The surface to be bound poses a problem of mixed chemistry: along its helices and loops, aliphatic and aromatic side chains lie beside charged ones. A binder has to cover the nonpolar parts without stranding a charge or a hydrogen-bonding group away from water. The target is an HTH iclR-type domain-containing protein from Comamonadaceae, and the binder is a 63-residue minibinder with two helices.

Target sequence: MSAGNYTNPAQQRLLRMVDLLAGHELHGLAPGEMAKALAIGPSSVTRDLDNLRTAGWAEQTPQGGRWRLAPHVIELSRRYAAGLHADRQVRADIERRYGAL

Starting binder: SVNTSGMTRPEKIRRLVLTFAEALMYKQMAAQAREDGDPAVEELERKVEEAEDDFLDAWEALQ

Computed backbone of the complex, before any changes:
Amino acid sequence: MSAGNYTNPAQQRLLRMVDLLAGHELHGLAPGEMAKALAIGPSSVTRDLDNLRTAGWAEQTPQGGRWRLAPHVIELSRRYAAGLHADRQVRADIERRYGAL
Amino acid sequence: SVNTSGMTRPEKIRRLVLTFAEALMYKQMAAQAREDGDPAVEELERKVEEAEDDFLDAWEALQ
Repeated sequence: MSAGNYTNPAQQRLLRMVDLLAGHELHGLAPGEMAKALAIGPSSVTRDLDNLRTAGWAEQTPQGGRWRLAPHVIELSRRYAAGLHADRQVRADIERRYGAL
Repeated sequence: SVNTSGMTRPEKIRRLVLTFAEALMYKQMAAQAREDGDPAVEELERKVEEAEDDFLDAWEALQ
């Protein structure tokens, strides 16, 4: 019945990789550094990076061989924030007229 | 405002990404629990709200 019953190990691993990549926008991380930090095999790192790249979340640095979060992540965040603000404004208007939802 | 806190821009971006990913993860979990009729959906929806609040705080810190 706990929230943990809905977790997916491969999805959780992908999210940990996103977390690891964040903050390394200047120099990126090498796949070996990621494998060591996440305690996973090289084939898993390659697969996860390919999924992130295909989805537009990660890119290689210009020198190649190192990986970083793609700038698109900031644009997605902007759109998400705008949507959350819009949704909350609608809820606030309803609450003003009818009381708490 | 922007970049006047004790956090660097890379640290603010990391926080933003973590809270965004967390909100999306809990939304997916809550949607599945709701489809299953699992009462865990209530806790999962609370976690979505918490992650969304944290995300908006992180987004504002970058502005």

Every structure and binding outcome here comes from a predictive model, not from measurement. Each variant is built on the current lead, initially the starting binder, and compared with it; its substitutions carry forward only if it takes the lead. Because substitutions come in groups, their individual effects remain inferences. Residues belong to the binder unless marked as the target's.

Q: What do F20Y and Q32V do?

A: Predicted binding is reduced. In the lead, F20 on helix 1 rests against target L76 and Y80, and Q32 against target Y6. Tyrosine adds a hydroxyl that may be awkward to bury, while valine shortens the reach of position 32. The variant cannot be placed reliably on the target, so its new contacts are unknown.

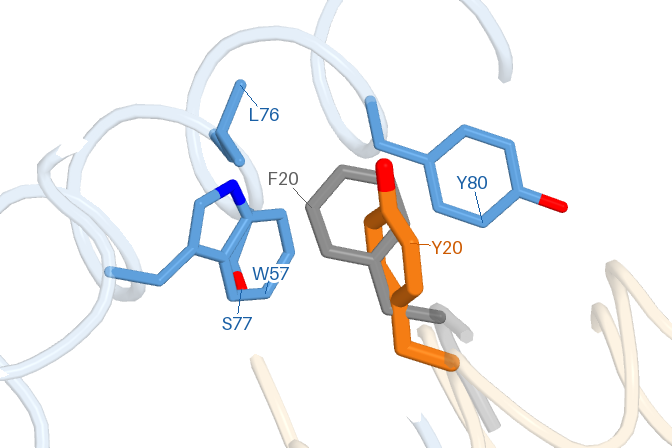
F20Y beside target W57, L76, S77 and Y80, with the old side chain gray, the new one orange and target residues blue. Only one of the repeated predictions is pictured each time, with dashes for its possible hydrogen bonds; the text goes by what most predictions agree on, which may be fewer bonds.

Q: How does a variant with K27L, L56E and E60K fare?

A: It ranks lower. Leucine cannot reproduce the hydrogen bond from K27 to target Y80. On helix 2, glutamate puts a charge where L56 meets target A81, L84 and H85, whereas E60 only grazes target H85. Either of the first two changes could be costly, but the binding geometry is unresolved.

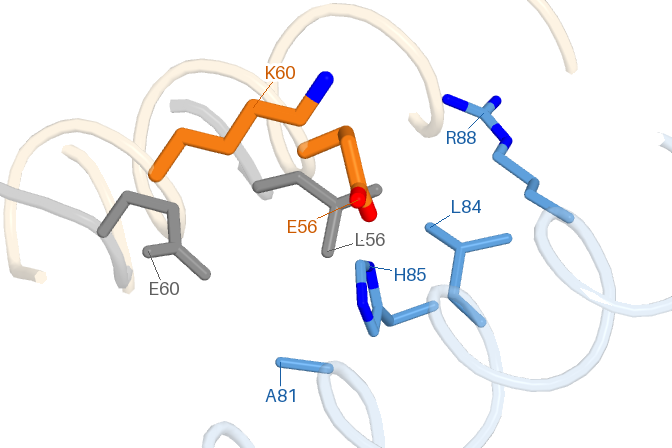
L56E and E60K with target A81, L84, H85 and R88.

Q: What follows from P10T, E49R and E52V?

A: Together they are expected to reduce affinity. P10 touches target G23, while E49 and E52 on helix 2 form salt bridges with target R91 and R88, respectively. Both acids disappear, and R49 could repel the target's arginines, although no dependable model of the complex confirms this.

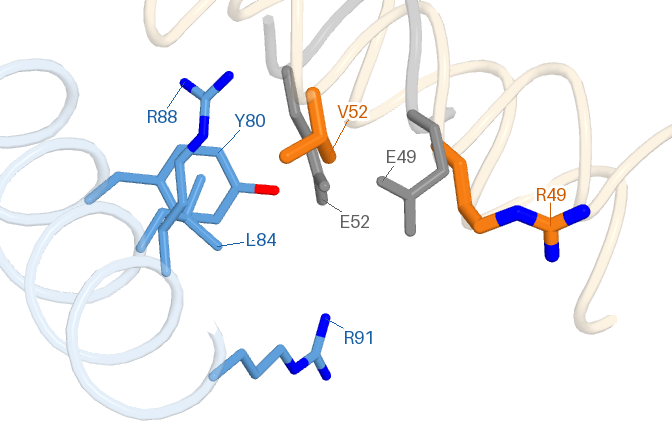
E52V and E49R with target Y80, L84, R88 and R91.

Q: What is the effect of M29L, A40D and W59Y?

A: The variant ranks lower, and its placement is uncertain. W59, near the end of helix 2, spans target I74, S77, R78 and A81, a patch that a smaller ring may cover less well. M29L also reshapes a contact with target Y6, while A40 has no consistent partner to lose.

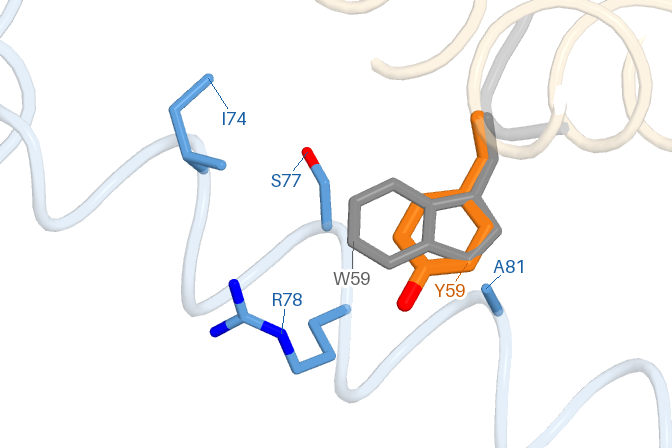
W59Y with target I74, S77, R78 and A81.

Q: What happens with I13T, F55R and L56F?

A: Predicted binding is sharply reduced, and no trustworthy arrangement emerges. I13 lies against target I74, and F55 covers target S77, Y80, A81 and L84. Threonine and arginine bring polarity and charge to these largely nonpolar contacts, and the added bulk of F56 may compound the trouble.

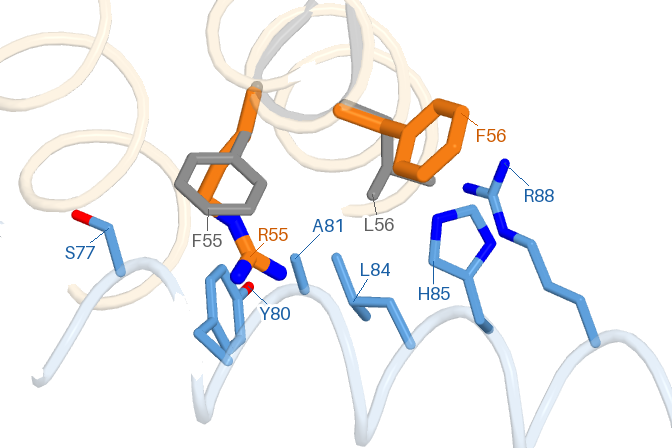
F55R and L56F, overlaid on the earlier design's pose, with target S77, Y80, A81, L84, H85 and R88.

Q: How do L18A, F55Y and E60A compare with the lead?

A: This combination ranks lower. Alanine removes most of the side chain that L18 sets against target D19, and Y55 adds a hydroxyl near target Y80 and L84. These seem likelier causes than trimming the peripheral E60, though the variant's own contacts cannot be established.

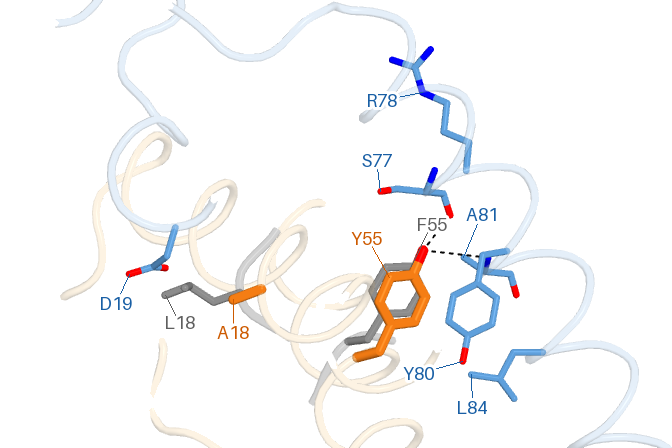
F55Y and L18A with target D19, S77, R78, Y80, A81 and L84.

Q: What comes of A33L and L56M?

A: They are expected to reduce affinity. A33 sits against target Y6, where leucine may be too large, and methionine replaces the branched L56 beside target L84 with a more flexible chain. The complex is poorly defined, but the result suggests that preserving nonpolar character is not enough.

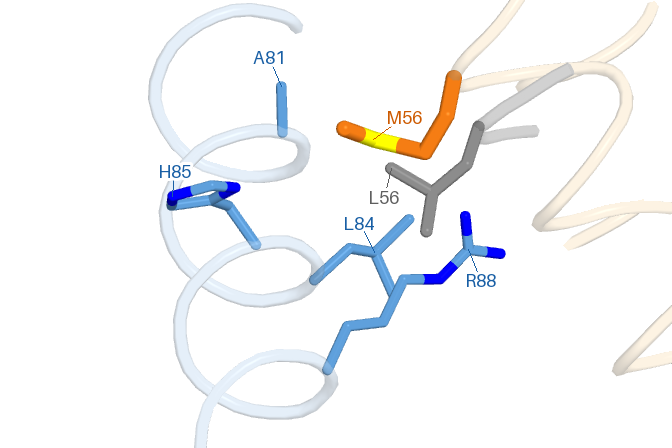
L56M with target A81, L84, H85 and R88.

Q: What if L18E accompanies F55Y?

A: Predicted binding is reduced. Glutamate would place a negative charge beside target D19, previously met by a neutral leucine. Repulsion is plausible, but so is a cost from the hydroxyl on Y55, and there is no reliable structure to separate them.

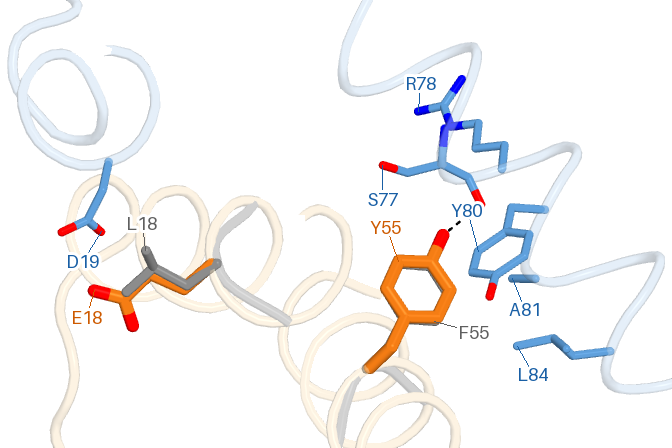
F55Y and L18E with target D19, S77, R78, Y80, A81 and L84.

Q: And if F55Y is paired with L56D?

A: The variant ranks far lower, with no settled position on the target. Both neighboring residues that cover target A81 and L84 become more polar. The drop exceeds those of the earlier F55Y variants, hinting that a short, charged aspartate suits position 56 particularly badly.

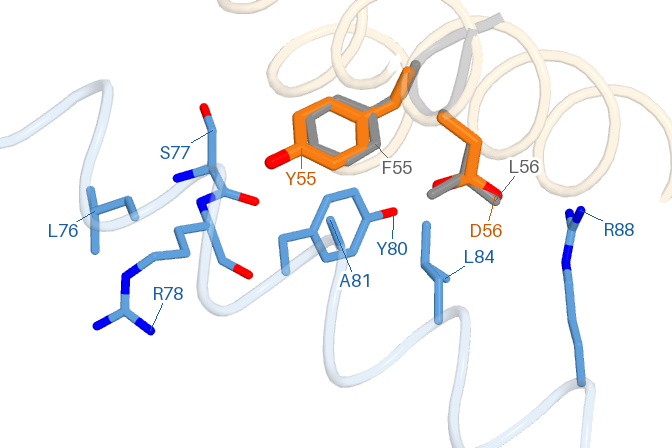
F55Y and L56D, superimposed on the earlier design's pose, with target L76, S77, R78, Y80, A81, L84 and R88.

Q: What do A40L, E52M and W59E bring?

A: Affinity is expected to fall. Methionine gives up the salt bridge from E52 to target R88, and A40 has no stable contact to begin with. E59 might in principle pair with target R78, but it sacrifices the broad surface of tryptophan. How this variant would sit remains unclear.

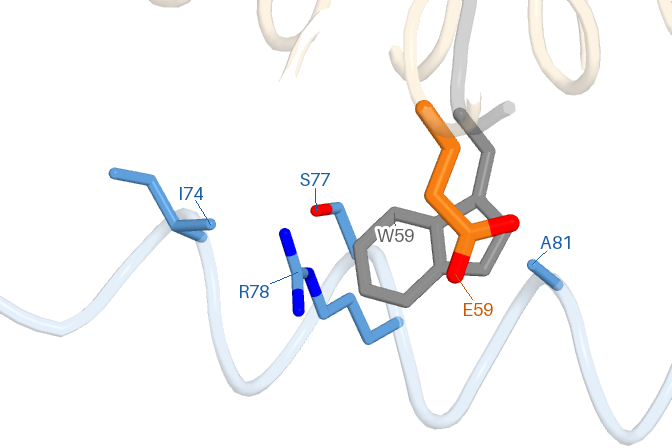
W59E with target I74, S77, R78 and A81.

Q: How does the design respond to R14K, G37N and E52H?

A: Predicted binding is improved, and this variant becomes the current lead. H52 keeps contact with target L84 and exchanges the salt bridge to target R88 for a hydrogen bond and packing with target Y80. A small polar ring may suit this spot because it can do both.

K14 retains the hydrogen bond to the backbone of target D19 and the contact with target A22, but loses arginine's salt bridge to target D19. N37, in the loop, finds no regular partner, and A23 loses touch with target Y80. The gain thus comes despite lost charge pairs.

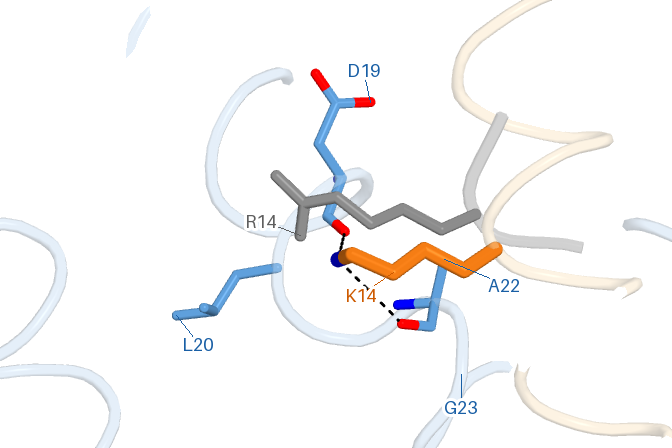
R14K with target D19, L20, A22 and G23.

Q: What results from V17E, Q32E and F55W?

A: The variant ranks much lower and cannot be positioned with confidence. V17 on helix 1 touches target A22, so glutamate risks burying a charge, and tryptophan may overfill the space near target Y80 and A81. Q32 has no lasting contact in this lead.

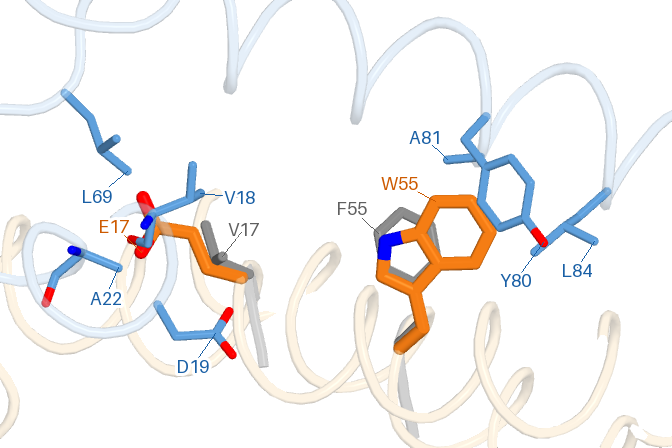
F55W and V17E, laid over the earlier design's pose, with target V18, D19, A22, L69, Y80, A81 and L84.

Q: Where do I13T, K14L and A21F leave the design?

A: They are expected to reduce affinity greatly. Threonine offers less nonpolar surface than I13 presents to target E25 and I74, and L14 has no side-chain donor for the backbone of target D19. Phenylalanine adds bulk where A21 just brushes target D19. With the geometry uncertain, any of these could be responsible.

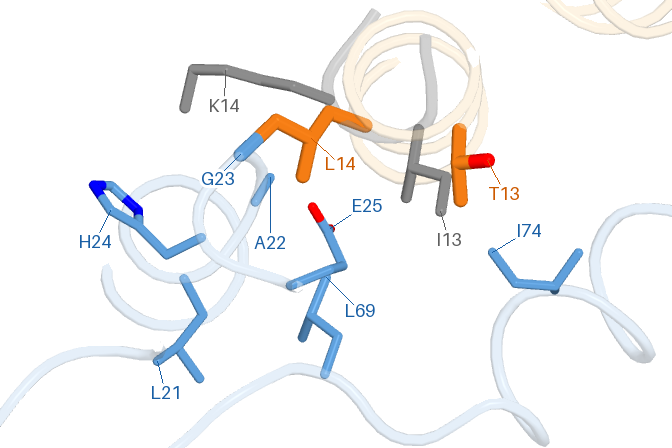
K14L and I13T with target L21, A22, G23, H24, E25, L69 and I74.

Q: What is the outcome of L16M and F55L?

A: Predicted binding is greatly improved, making this the current lead. M16 on helix 1 keeps the contact with target S77 and extends to target R78. L55 stays against target Y80 and A81 but no longer reaches target S77 or L84. A smaller nonpolar residue may let the helices settle better, which fits the lower ranks of variants with Y, W or R at 55, though M16 may deserve the credit too.

Nearby, V17 shifts from target A22 to target I74, and K14 now leans on target D19. P10 and I13 lose contacts with target G23 and E25, respectively, and R9 approaches the like-charged target R78.

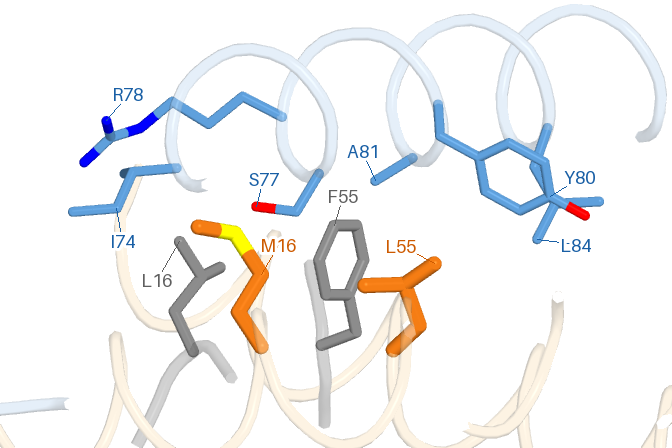
F55L and L16M with target I74, S77, R78, Y80, A81 and L84.

Q: How do K14L and L24E perform?

A: The variant ranks lower. L14 still meets target A22 but loses target D19, an acid better suited to a positive neighbor. L24 lies against target W57, whereas E24 leaves that ring and only skims target Y80. A new contact between M25 and target Q11 apparently does not compensate.

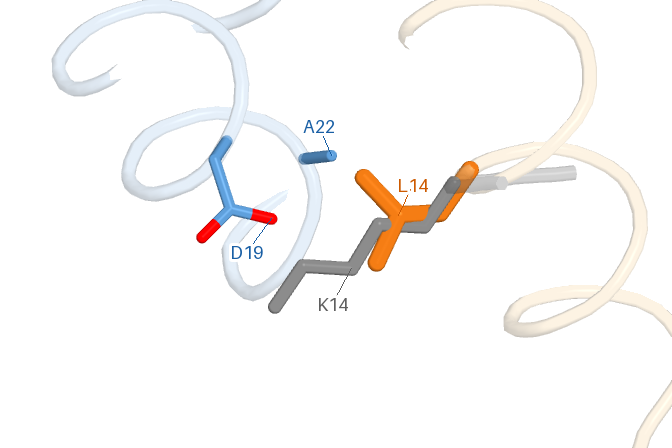
K14L with target D19 and A22.

Q: What changes with E22N and H52Y?

A: Predicted binding is strongly reduced, leaving no credible bound arrangement. E22 has only a glancing contact with target L15, so suspicion falls more on position 52. Tyrosine is longer than histidine and may be unable to hydrogen-bond to target Y80 while fitting beside target L84.

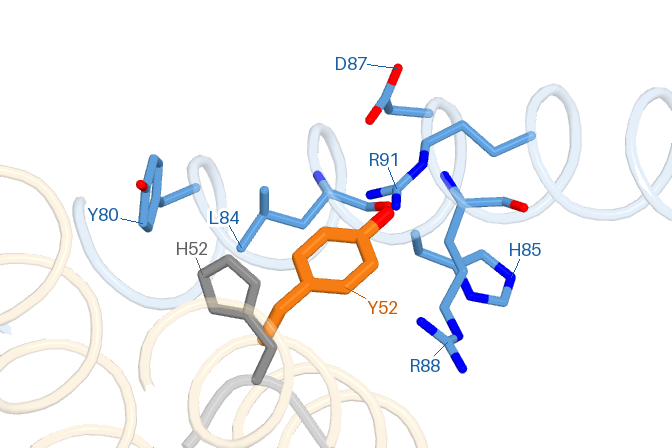
H52Y with target Y80, L84, H85, D87, R88 and R91.

Q: What about L18M, F20L and A21P?

A: A large loss of affinity is expected. F20 now nestles among target W57, L76, S77 and Y80, which leucine may fill poorly. Proline replaces A21, next to target W57, and could distort helix 1 because it lacks a backbone NH. M18 also alters the contact with target D19. The prediction is too uncertain to show which matters.

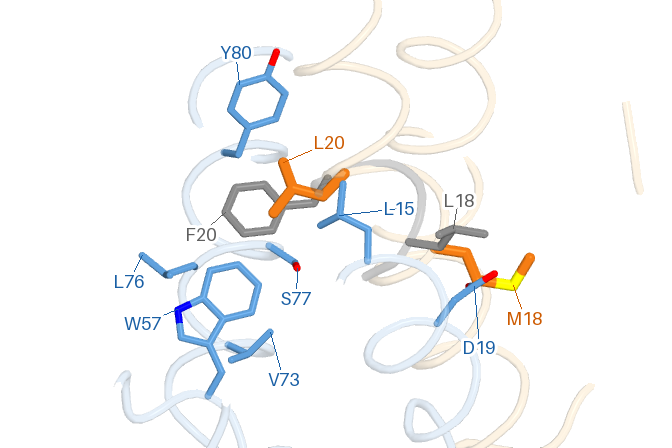
F20L and L18M with target L15, D19, W57, V73, L76, S77 and Y80.

Q: How does a variant carrying V17I, K27M and D36N rank?

A: It ranks far lower, with its docking unresolved. Methionine removes the hydrogen bond from K27 to target Y80, asparagine may weaken the one from D36 to target Y6, and isoleucine could crowd target I74. Modest changes may add up when each disturbs a contact.

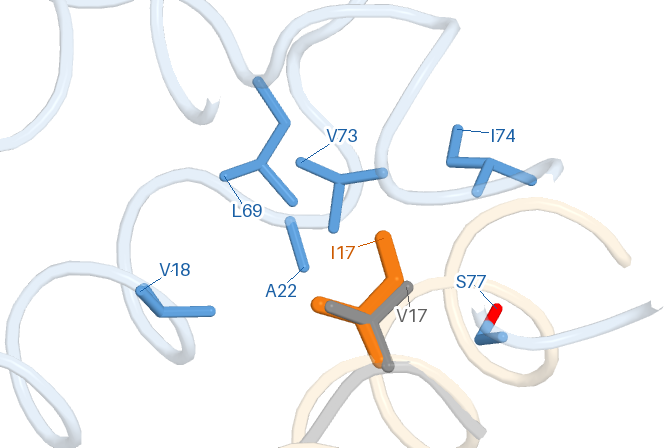
V17I, placed onto the earlier design's pose, with target V18, A22, L69, V73, I74 and S77.

Q: What do P10K, L18I and M29Q produce?

A: They are expected to enhance affinity, and the variant takes the lead. Q29 preserves the contact with target Y6 and adds a hydrogen bond to its backbone, which neither methionine nor the earlier leucine could supply. I18 reaches target L15 as well as target D19, K10 sits more fully against target G23, and M25 gains target Q11. Each may contribute.

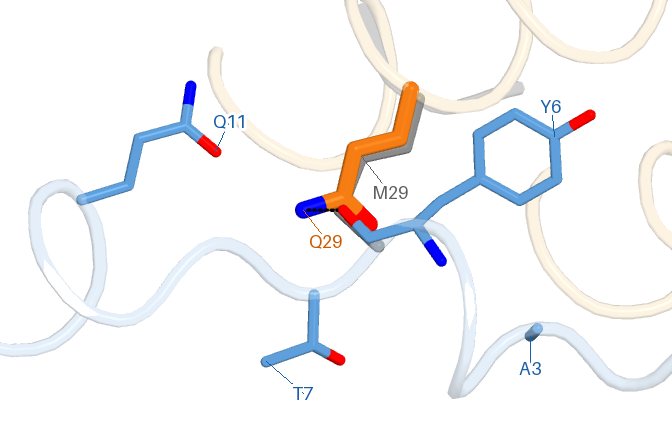
M29Q with target A3, Y6, T7 and Q11.

This variant is the best overall, ranking far above the start with a confidently predicted interface. It carries P10K, R14K, L16M, L18I, M29Q, G37N, E52H and F55L.

Final binder: SVNTSGMTRKEKIKRMVITFAEALMYKQQAAQAREDNDPAVEELERKVEEAHDDLLDAWEALQ

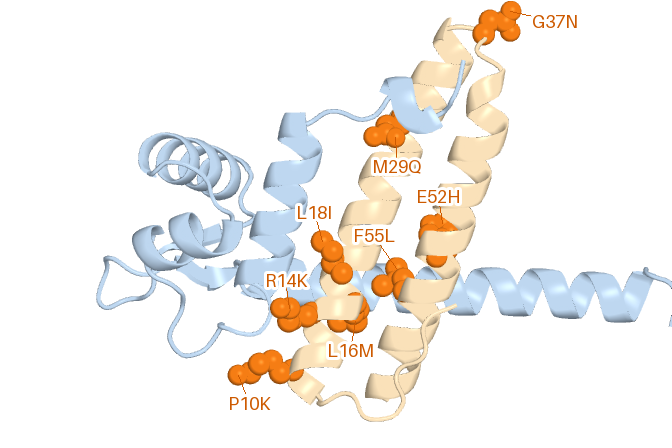
The whole final complex, with the target pale blue, the binder pale orange and side chains that differ from the start as orange spheres.

For this target, the predictions favor a closely fitted nonpolar core. On helix 1, F20, A21 and L24 meet target W57, while M16 and V17 cover target S77, R78 and I74. On helix 2, leucines at 55 and 56 and the broad ring of W59 follow the target helix from R78 to R88.

Around that core, they favor polar groups with specific partners: K14 at the backbone of target D19, K27 and H52 at target Y80, and Q29, D36 and D38 at target Y6. The acids E49 and D53 pair with target R88, and the branched I18 covers target L15 and D19.

The predictions disfavor variants that put charge at 17, 24, 55, 56 or 59, enlarge the ring at 52 or 55, replace lysine at 14 or 27 with a nonpolar residue, or insert proline midway along helix 1. Since no substitution is tested alone, these preferences are firmest for the combinations in which they appear.